Design review of a minibinder against 5-carboxymethyl-2-hydroxymuconate Delta-isomerase

The target is 5-carboxymethyl-2-hydroxymuconate Delta-isomerase from Burkholderiaceae: MPHLVIAYAQAIESEVNIAHLVDAVHQGAVDSGLFPDGYDIKTRALAYQHVRMGDTQDTFIHVTVRLLSGRNDEQKSKLTLGIVQHIRALAPRVSCVTAEAVDMNRAAYSKDVVHN

The starting design is a 72-residue minibinder: GEEEEEEEVLRYALKQKEIHAKIFFRIYASYGEMSKEEIMEEFLEHFRENVEAMLERARRRRERRERGEEDD

A model of the two together, with the target as the first chain:
Amino acid sequence: MPHLVIAYAQAIESEVNIAHLVDAVHQGAVDSGLFPDGYDIKTRALAYQHVRMGDTQDTFIHVTVRLLSGRNDEQKSKLTLGIVQHIRALAPRVSCVTAEAVDMNRAAYSKDVVHN
Amino acid sequence: GEEEEEEEVLRYALKQKEIHAKIFFRIYASYGEMSKEEIMEEFLEHFRENVEAMLERARRRRERRERGEEDD
């Protein structure tokens, strides 16, 4: 039931197909093996129009994986590395590609899901 | 030196080639609009860009170190 939240510099849209990026990040989470019920993976992207990367003209893609607690650091590291690799395969010229895994509190997470 | 750094980048890129190929083909094949040959040509172009970007990033890191600026 993870949420994969992709933030990216709007400028990359001239060189990266965002629909493909969403699919690649989603597949990275699938490939991690941490979410055997692939129905629960929810992936989205939003452009950031106003960006500053230190004193450079660098661009970025950053993925926050919000997942329920219970995985260890090694599992999370494998997940985030795989996501970065999936992104880099499609985005060779984006300067900064990063991903992080952030635990959600199970007691504070609610869902109501209807599949069509 | 510079030549050794380039060799390290190229060695890393070769290790990444198979991984990137699997990802690229999986994503592009899922759309069903391209032949295997078309996907292969697109992958080769993207991978060439990946290697060029890897070399450029390594060059920039070396130049920053030579100026005394902090990496990352």

The site spans two helical stretches of the target, H20 to D31 and Q85 to L90, and a loop carrying P92 and R93. Binder helix 1 lies against both stretches, while helix 2 meets target R88 and the loop. Every structure and binding effect described here is computed, not measured.

Each mutant is compared with its parent, the best design so far. Substitutions are always in the binder, and both chains start with an H20.

1. Y31A removes a helix 1 ring that rests on target H20 and hydrogen-bonds to target D23. The predicted effect on binding is strongly unfavorable. The mutant has no reliable pose, which suggests that the ring, its hydroxyl or both help seat the binder.

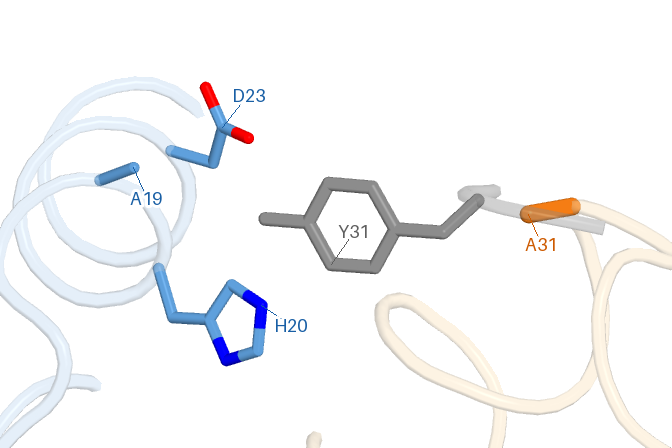
Y31A laid onto the parent's pose, with the old side chain gray, the new one orange and target A19, H20 and D23 blue. In every panel, a dashed line is a polar contact in that particular model; the description keeps to bonds found in a majority of the models.

2. Y31R replaces the same tyrosine, and E49N changes a helix 2 residue touching target P92. Were the binder to take on both, the expected result would be a loss of binding. No dependable pose emerges. Arginine could in principle pair with target D23 but may be a poor stand-in for the ring, although E49N could also be responsible.

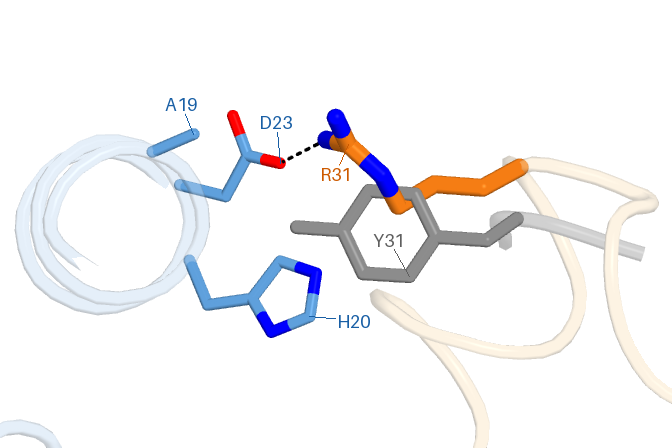
Y31R beside target A19, H20 and D23.

3. H20F replaces the binder histidine lying against target R88 and A89. With it, the modelled hold on the target loosens. The binder's placement is uncertain, so contacts offer no explanation, but the larger ring may fit poorly.

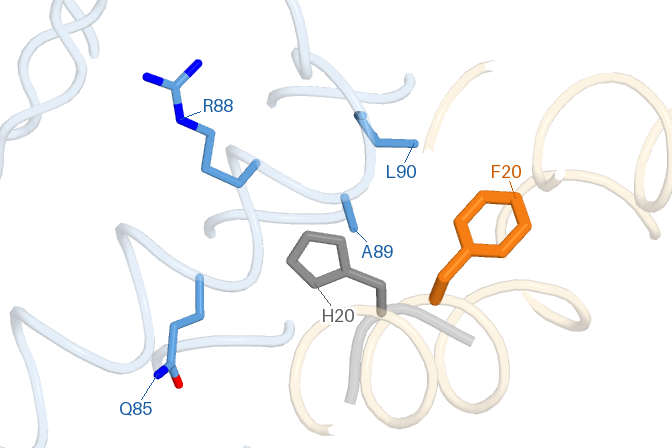
Binder H20F beside target Q85, R88, A89 and L90.

4. I23L moves the branch point of a helix 1 side chain touching target H86 and A89. The predicted verdict is an impaired binder. No pose can be assigned with confidence. Since the two residues are similarly hydrophobic, shape probably matters here.

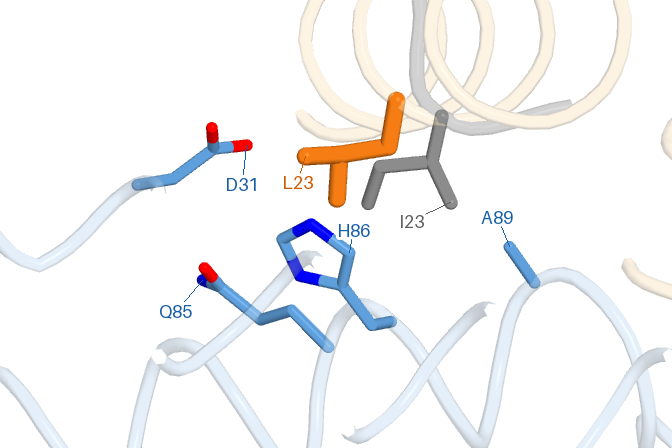
I23L beside target D31, Q85, H86 and A89.

5. E49L replaces the glutamate next to target P92 with a hydrophobic residue. By the model's reckoning, this mutant binds more strongly than the parent, and it is carried forward. L49 touches target P92 and R93, plausibly suiting the proline ring and the arginine's aliphatic stem. Other shifts may contribute: binder Y28, Y31 and N50 gain packing against target L90, D23 and R88, respectively. Binder F24 leaves target L90, binder I27 leaves target D23, and binder E52 loses its salt bridge to target R93.

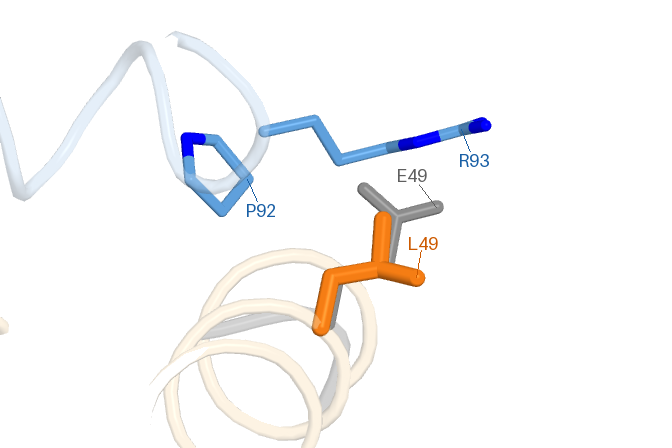
E49L beside target P92 and R93.

6. Y12Q changes a helix 1 residue with no lasting target contact, while N50Y replaces a helix 2 asparagine that touches target R88 and P92 and hydrogen-bonds to the R88 backbone. The computed call is favorable, and both join the parent. Y50 keeps those neighbors without the hydrogen bond, and Q12 stays off the target. Broader packing by the ring is a likely reason, though neither substitution is tested alone.

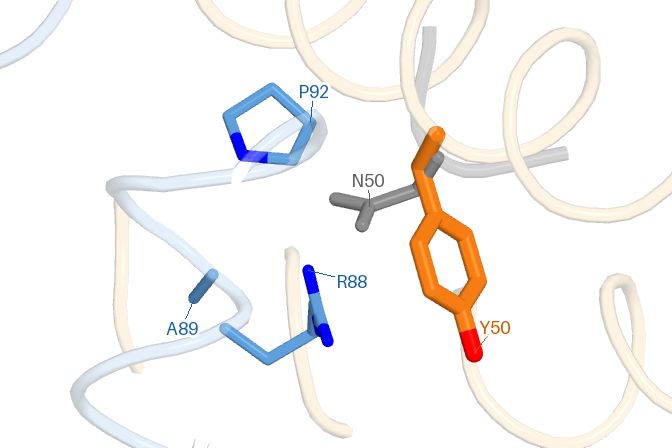
N50Y beside target R88, A89 and P92.

7. Y28G and Y31K remove two tyrosines that lie against target H20, the first hydrogen-bonded to it and the second to target D23. Adopting the pair would bring a predicted loss of binding. G28 makes no stable contact, while K31 touches target H20 and forms a salt bridge with D23. Binder F24 and I27 reach target L90, but binder I19 and I23 leave target Q85. The salt bridge apparently cannot offset the lost rings, and glycine may also destabilize the helix.

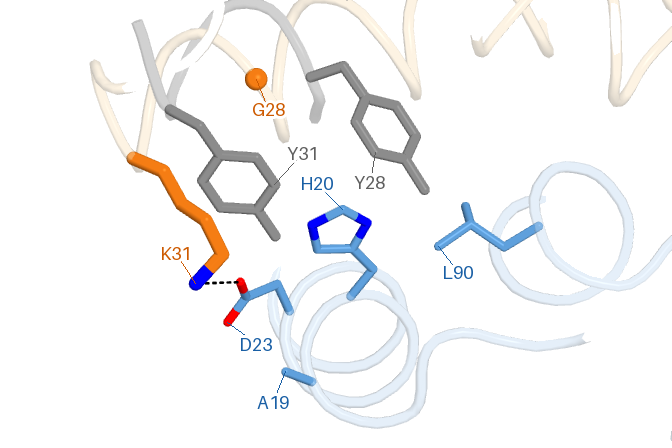
Y28G and Y31K beside target A19, H20, D23 and L90.

8. I27R puts a long, charged side chain where helix 1 meets target A24 and Q27. The binder's computed hold loosens sharply. There is no trustworthy pose to inspect, but the spot may be too confined to accommodate arginine and solvate its charge.

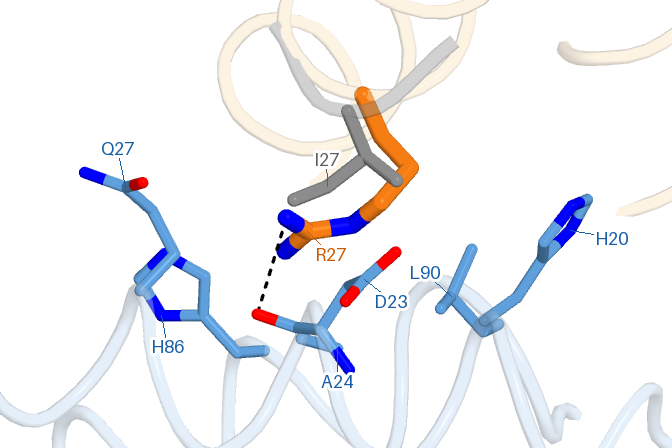
I27R beside target H20, D23, A24, Q27, H86 and L90.

9. L49Y enlarges the residue resting on target P92 and R93. The modelled verdict is a weaker binder. Y49 touches the same residues, so the contacts do not explain the loss.

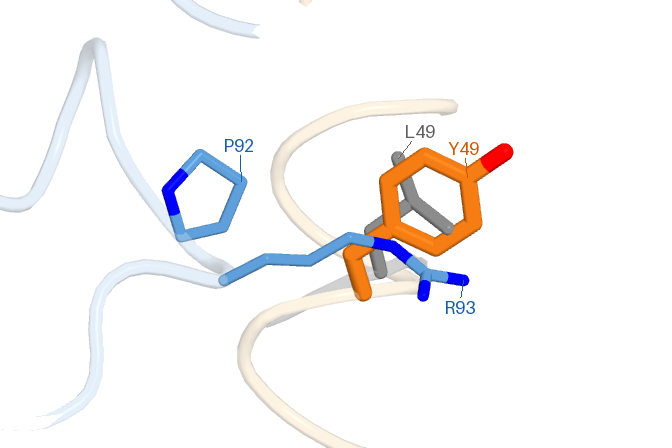
L49Y beside target P92 and R93.

10. Y31K replaces the tyrosine at target H20 and D23, and A53L enlarges a helix 2 alanine touching target R93. The model rates this mutant a weaker binder than the parent. K31 again pairs with target D23, while L53 meets target R88 instead of R93. Binder Q16 gains a hydrogen bond to target Q85, but binder Y28 loses its bond to target H20 and binder Y50 leaves target P92. Both lysine mutants point toward a preference for tyrosine, though neither isolates it.

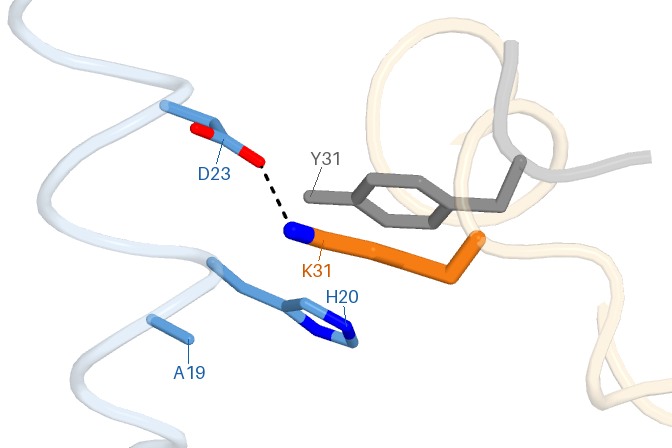
Y31K beside target A19, H20 and D23.

11. K15A shortens a helix 1 lysine that has no persistent target contact. The predicted effect is about neutral, and the parent stays. A15 also remains off the interface, which probably explains the indifference.

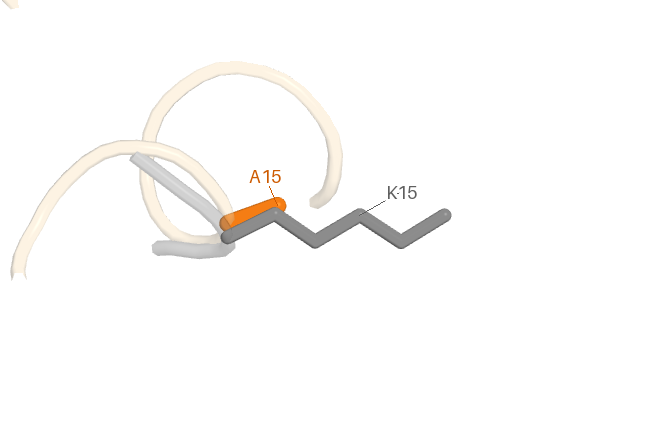
K15A, with no target residue near enough to draw.

12. I23L alters the contact with target Q85, H86 and A89, while Y28H replaces the tyrosine bonded to target H20. Were the binder to take on both, a large loss of binding would be expected. L23 and binder H20 both lose target A89, binder I19 loses target Q85, and H28 only grazes target H20 and L90. Histidine may be too short to do the tyrosine's job, compounding the penalty seen earlier for I23L alone.

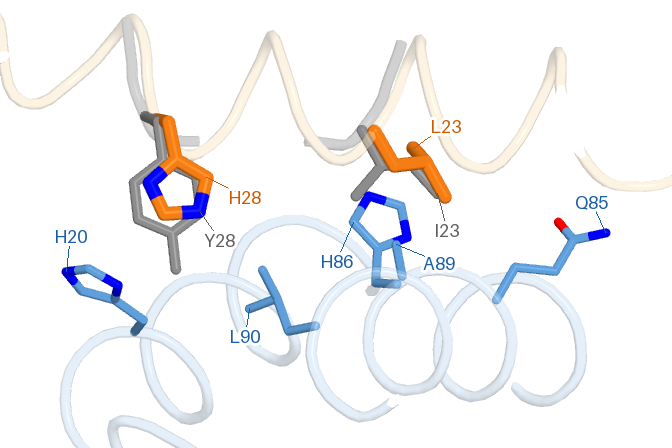
I23L and Y28H beside target H20, Q85, H86, A89 and L90.

13. H46N puts a small amide in place of a helix 2 histidine touching target P92. The predicted hold tightens, and this mutant becomes the parent. N46 keeps the proline contact and hydrogen-bonds to the backbone of target A89. Its amide may be well placed to meet a free carbonyl at the end of that target helix.

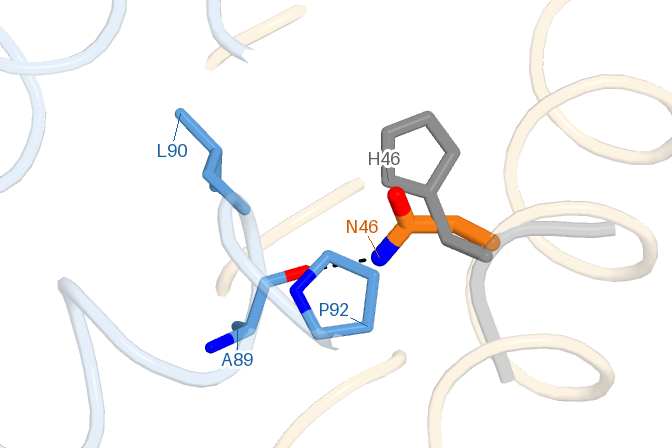
H46N beside target A89, L90 and P92.

14. H20L changes the binder histidine against target R88 and A89, and L44E changes a helix 2 leucine with no regular target contact. The computed verdict is an improved binder, and both are kept. L20 retains the histidine's partners, while E44 stays off the target. Binder R26 leaves target Q27, and binder R57 reaches target S95 while nearing the like charge of R88. Leucine may offer nonpolar packing without phenylalanine's bulk, and glutamate may suit an exposed position, but their shares cannot be separated.

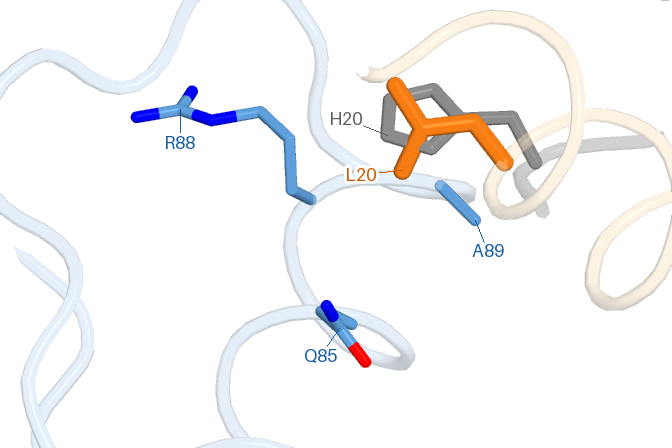
Binder H20L beside target Q85, R88 and A89.

15. E2D shortens a residue off the interface, and Q16M replaces a helix 1 glutamine that just brushes target Q85. By the model's reckoning, this mutant binds far more weakly than the parent. M16 lies against target Q85, R88 and A89, and the pose shifts. Binder L20 loses target R88, and binder I23 trades target Q85 and A89 for L90. Methionine may compete for surface those residues already cover, though a role for E2D is not excluded.

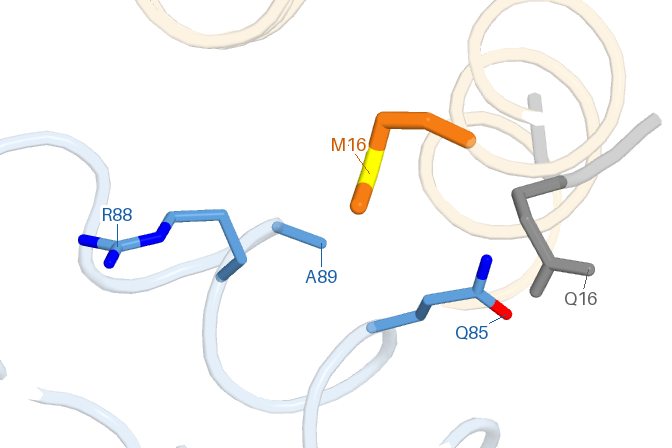
Q16M beside target Q85, R88 and A89, with the parent laid onto the mutant's pose.

16. Y31A, now in the current parent, again removes the ring at target H20 and the hydrogen bond to target D23. The computed call is unfavorable. This time a pose is retained, with A31 touching target H20 but not D23, and binder Y28 losing target L90. The penalty is milder than in mutant 1, perhaps because the rest of the interface now gives more support.

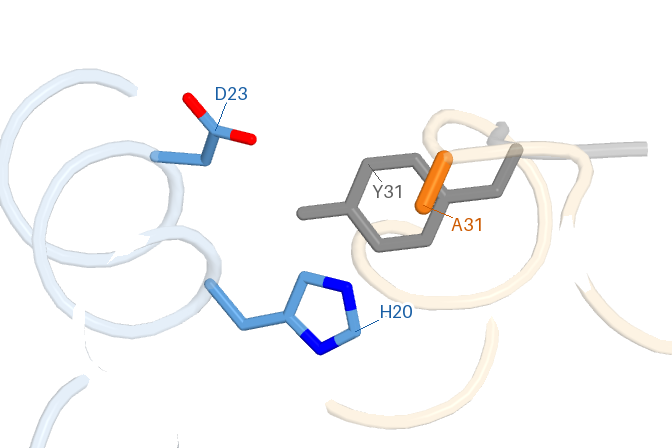
Y31A beside target H20 and D23.

17. L49E restores the original glutamate where leucine touches target P92 and R93. Taking it on would leave predicted binding about unchanged, and the parent keeps L49. E49 now reaches both target residues, and binder R26 regains target Q27. Leucine's earlier advantage therefore seems to depend on the surrounding sequence.

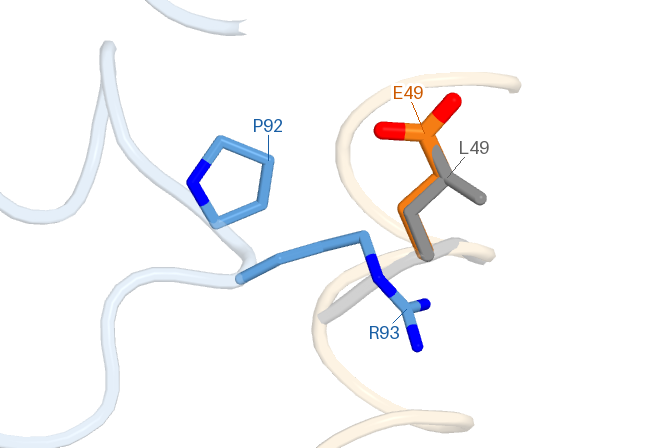
L49E beside target P92 and R93.

The best design is mutant 14, which carries Y12Q, H20L, L44E, H46N, E49L and N50Y. It is predicted to bind far better than the starting design, and its interface is modelled with confidence.

Final sequence: GEEEEEEEVLRQALKQKEILAKIFFRIYASYGEMSKEEIMEEFEENFRLYVEAMLERARRRRERRERGEEDD

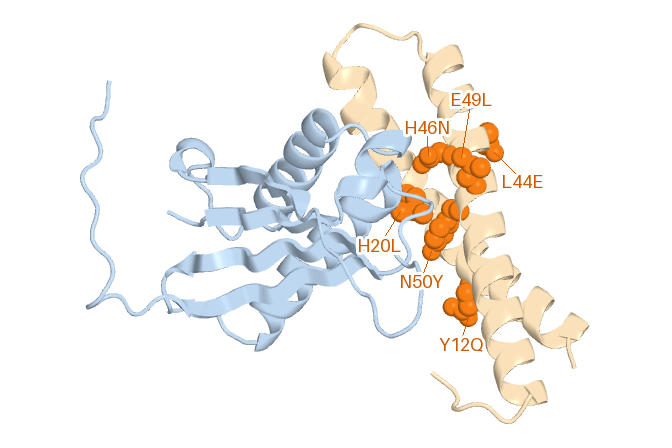
The final complex, with the target pale blue, the binder pale orange and side chains that differ from the start shown as orange spheres.

On binder helix 1, the predictions favor tyrosines at 28 and 31, which combine packing with hydrogen bonds to target H20 and D23. The case is firmer for Y31, since Y28 is never changed alone. They also favor aliphatic side chains: I27 against target A24 and Q27, I23 against target Q85, H86 and A89, and, on paired evidence, L20 against target R88 and A89. Binder R26 keeps a salt bridge to target D31 whose value is untested.

On helix 2, the predictions favor covering target P92 with N46, probably Y50, and leucine at 49, where glutamate does about as well in the final background. The backbone hydrogen bond from N46 does not appear in the final model, so it should not be relied on.

The substitutions the predictions disfavor on their own are alanine at 31, arginine at 27, leucine at 23, phenylalanine at 20 and tyrosine at 49. Paired mutants also caution against trading Y31 for a positive charge, shrinking Y28, enlarging A53 or placing methionine at 16, even where a new contact forms.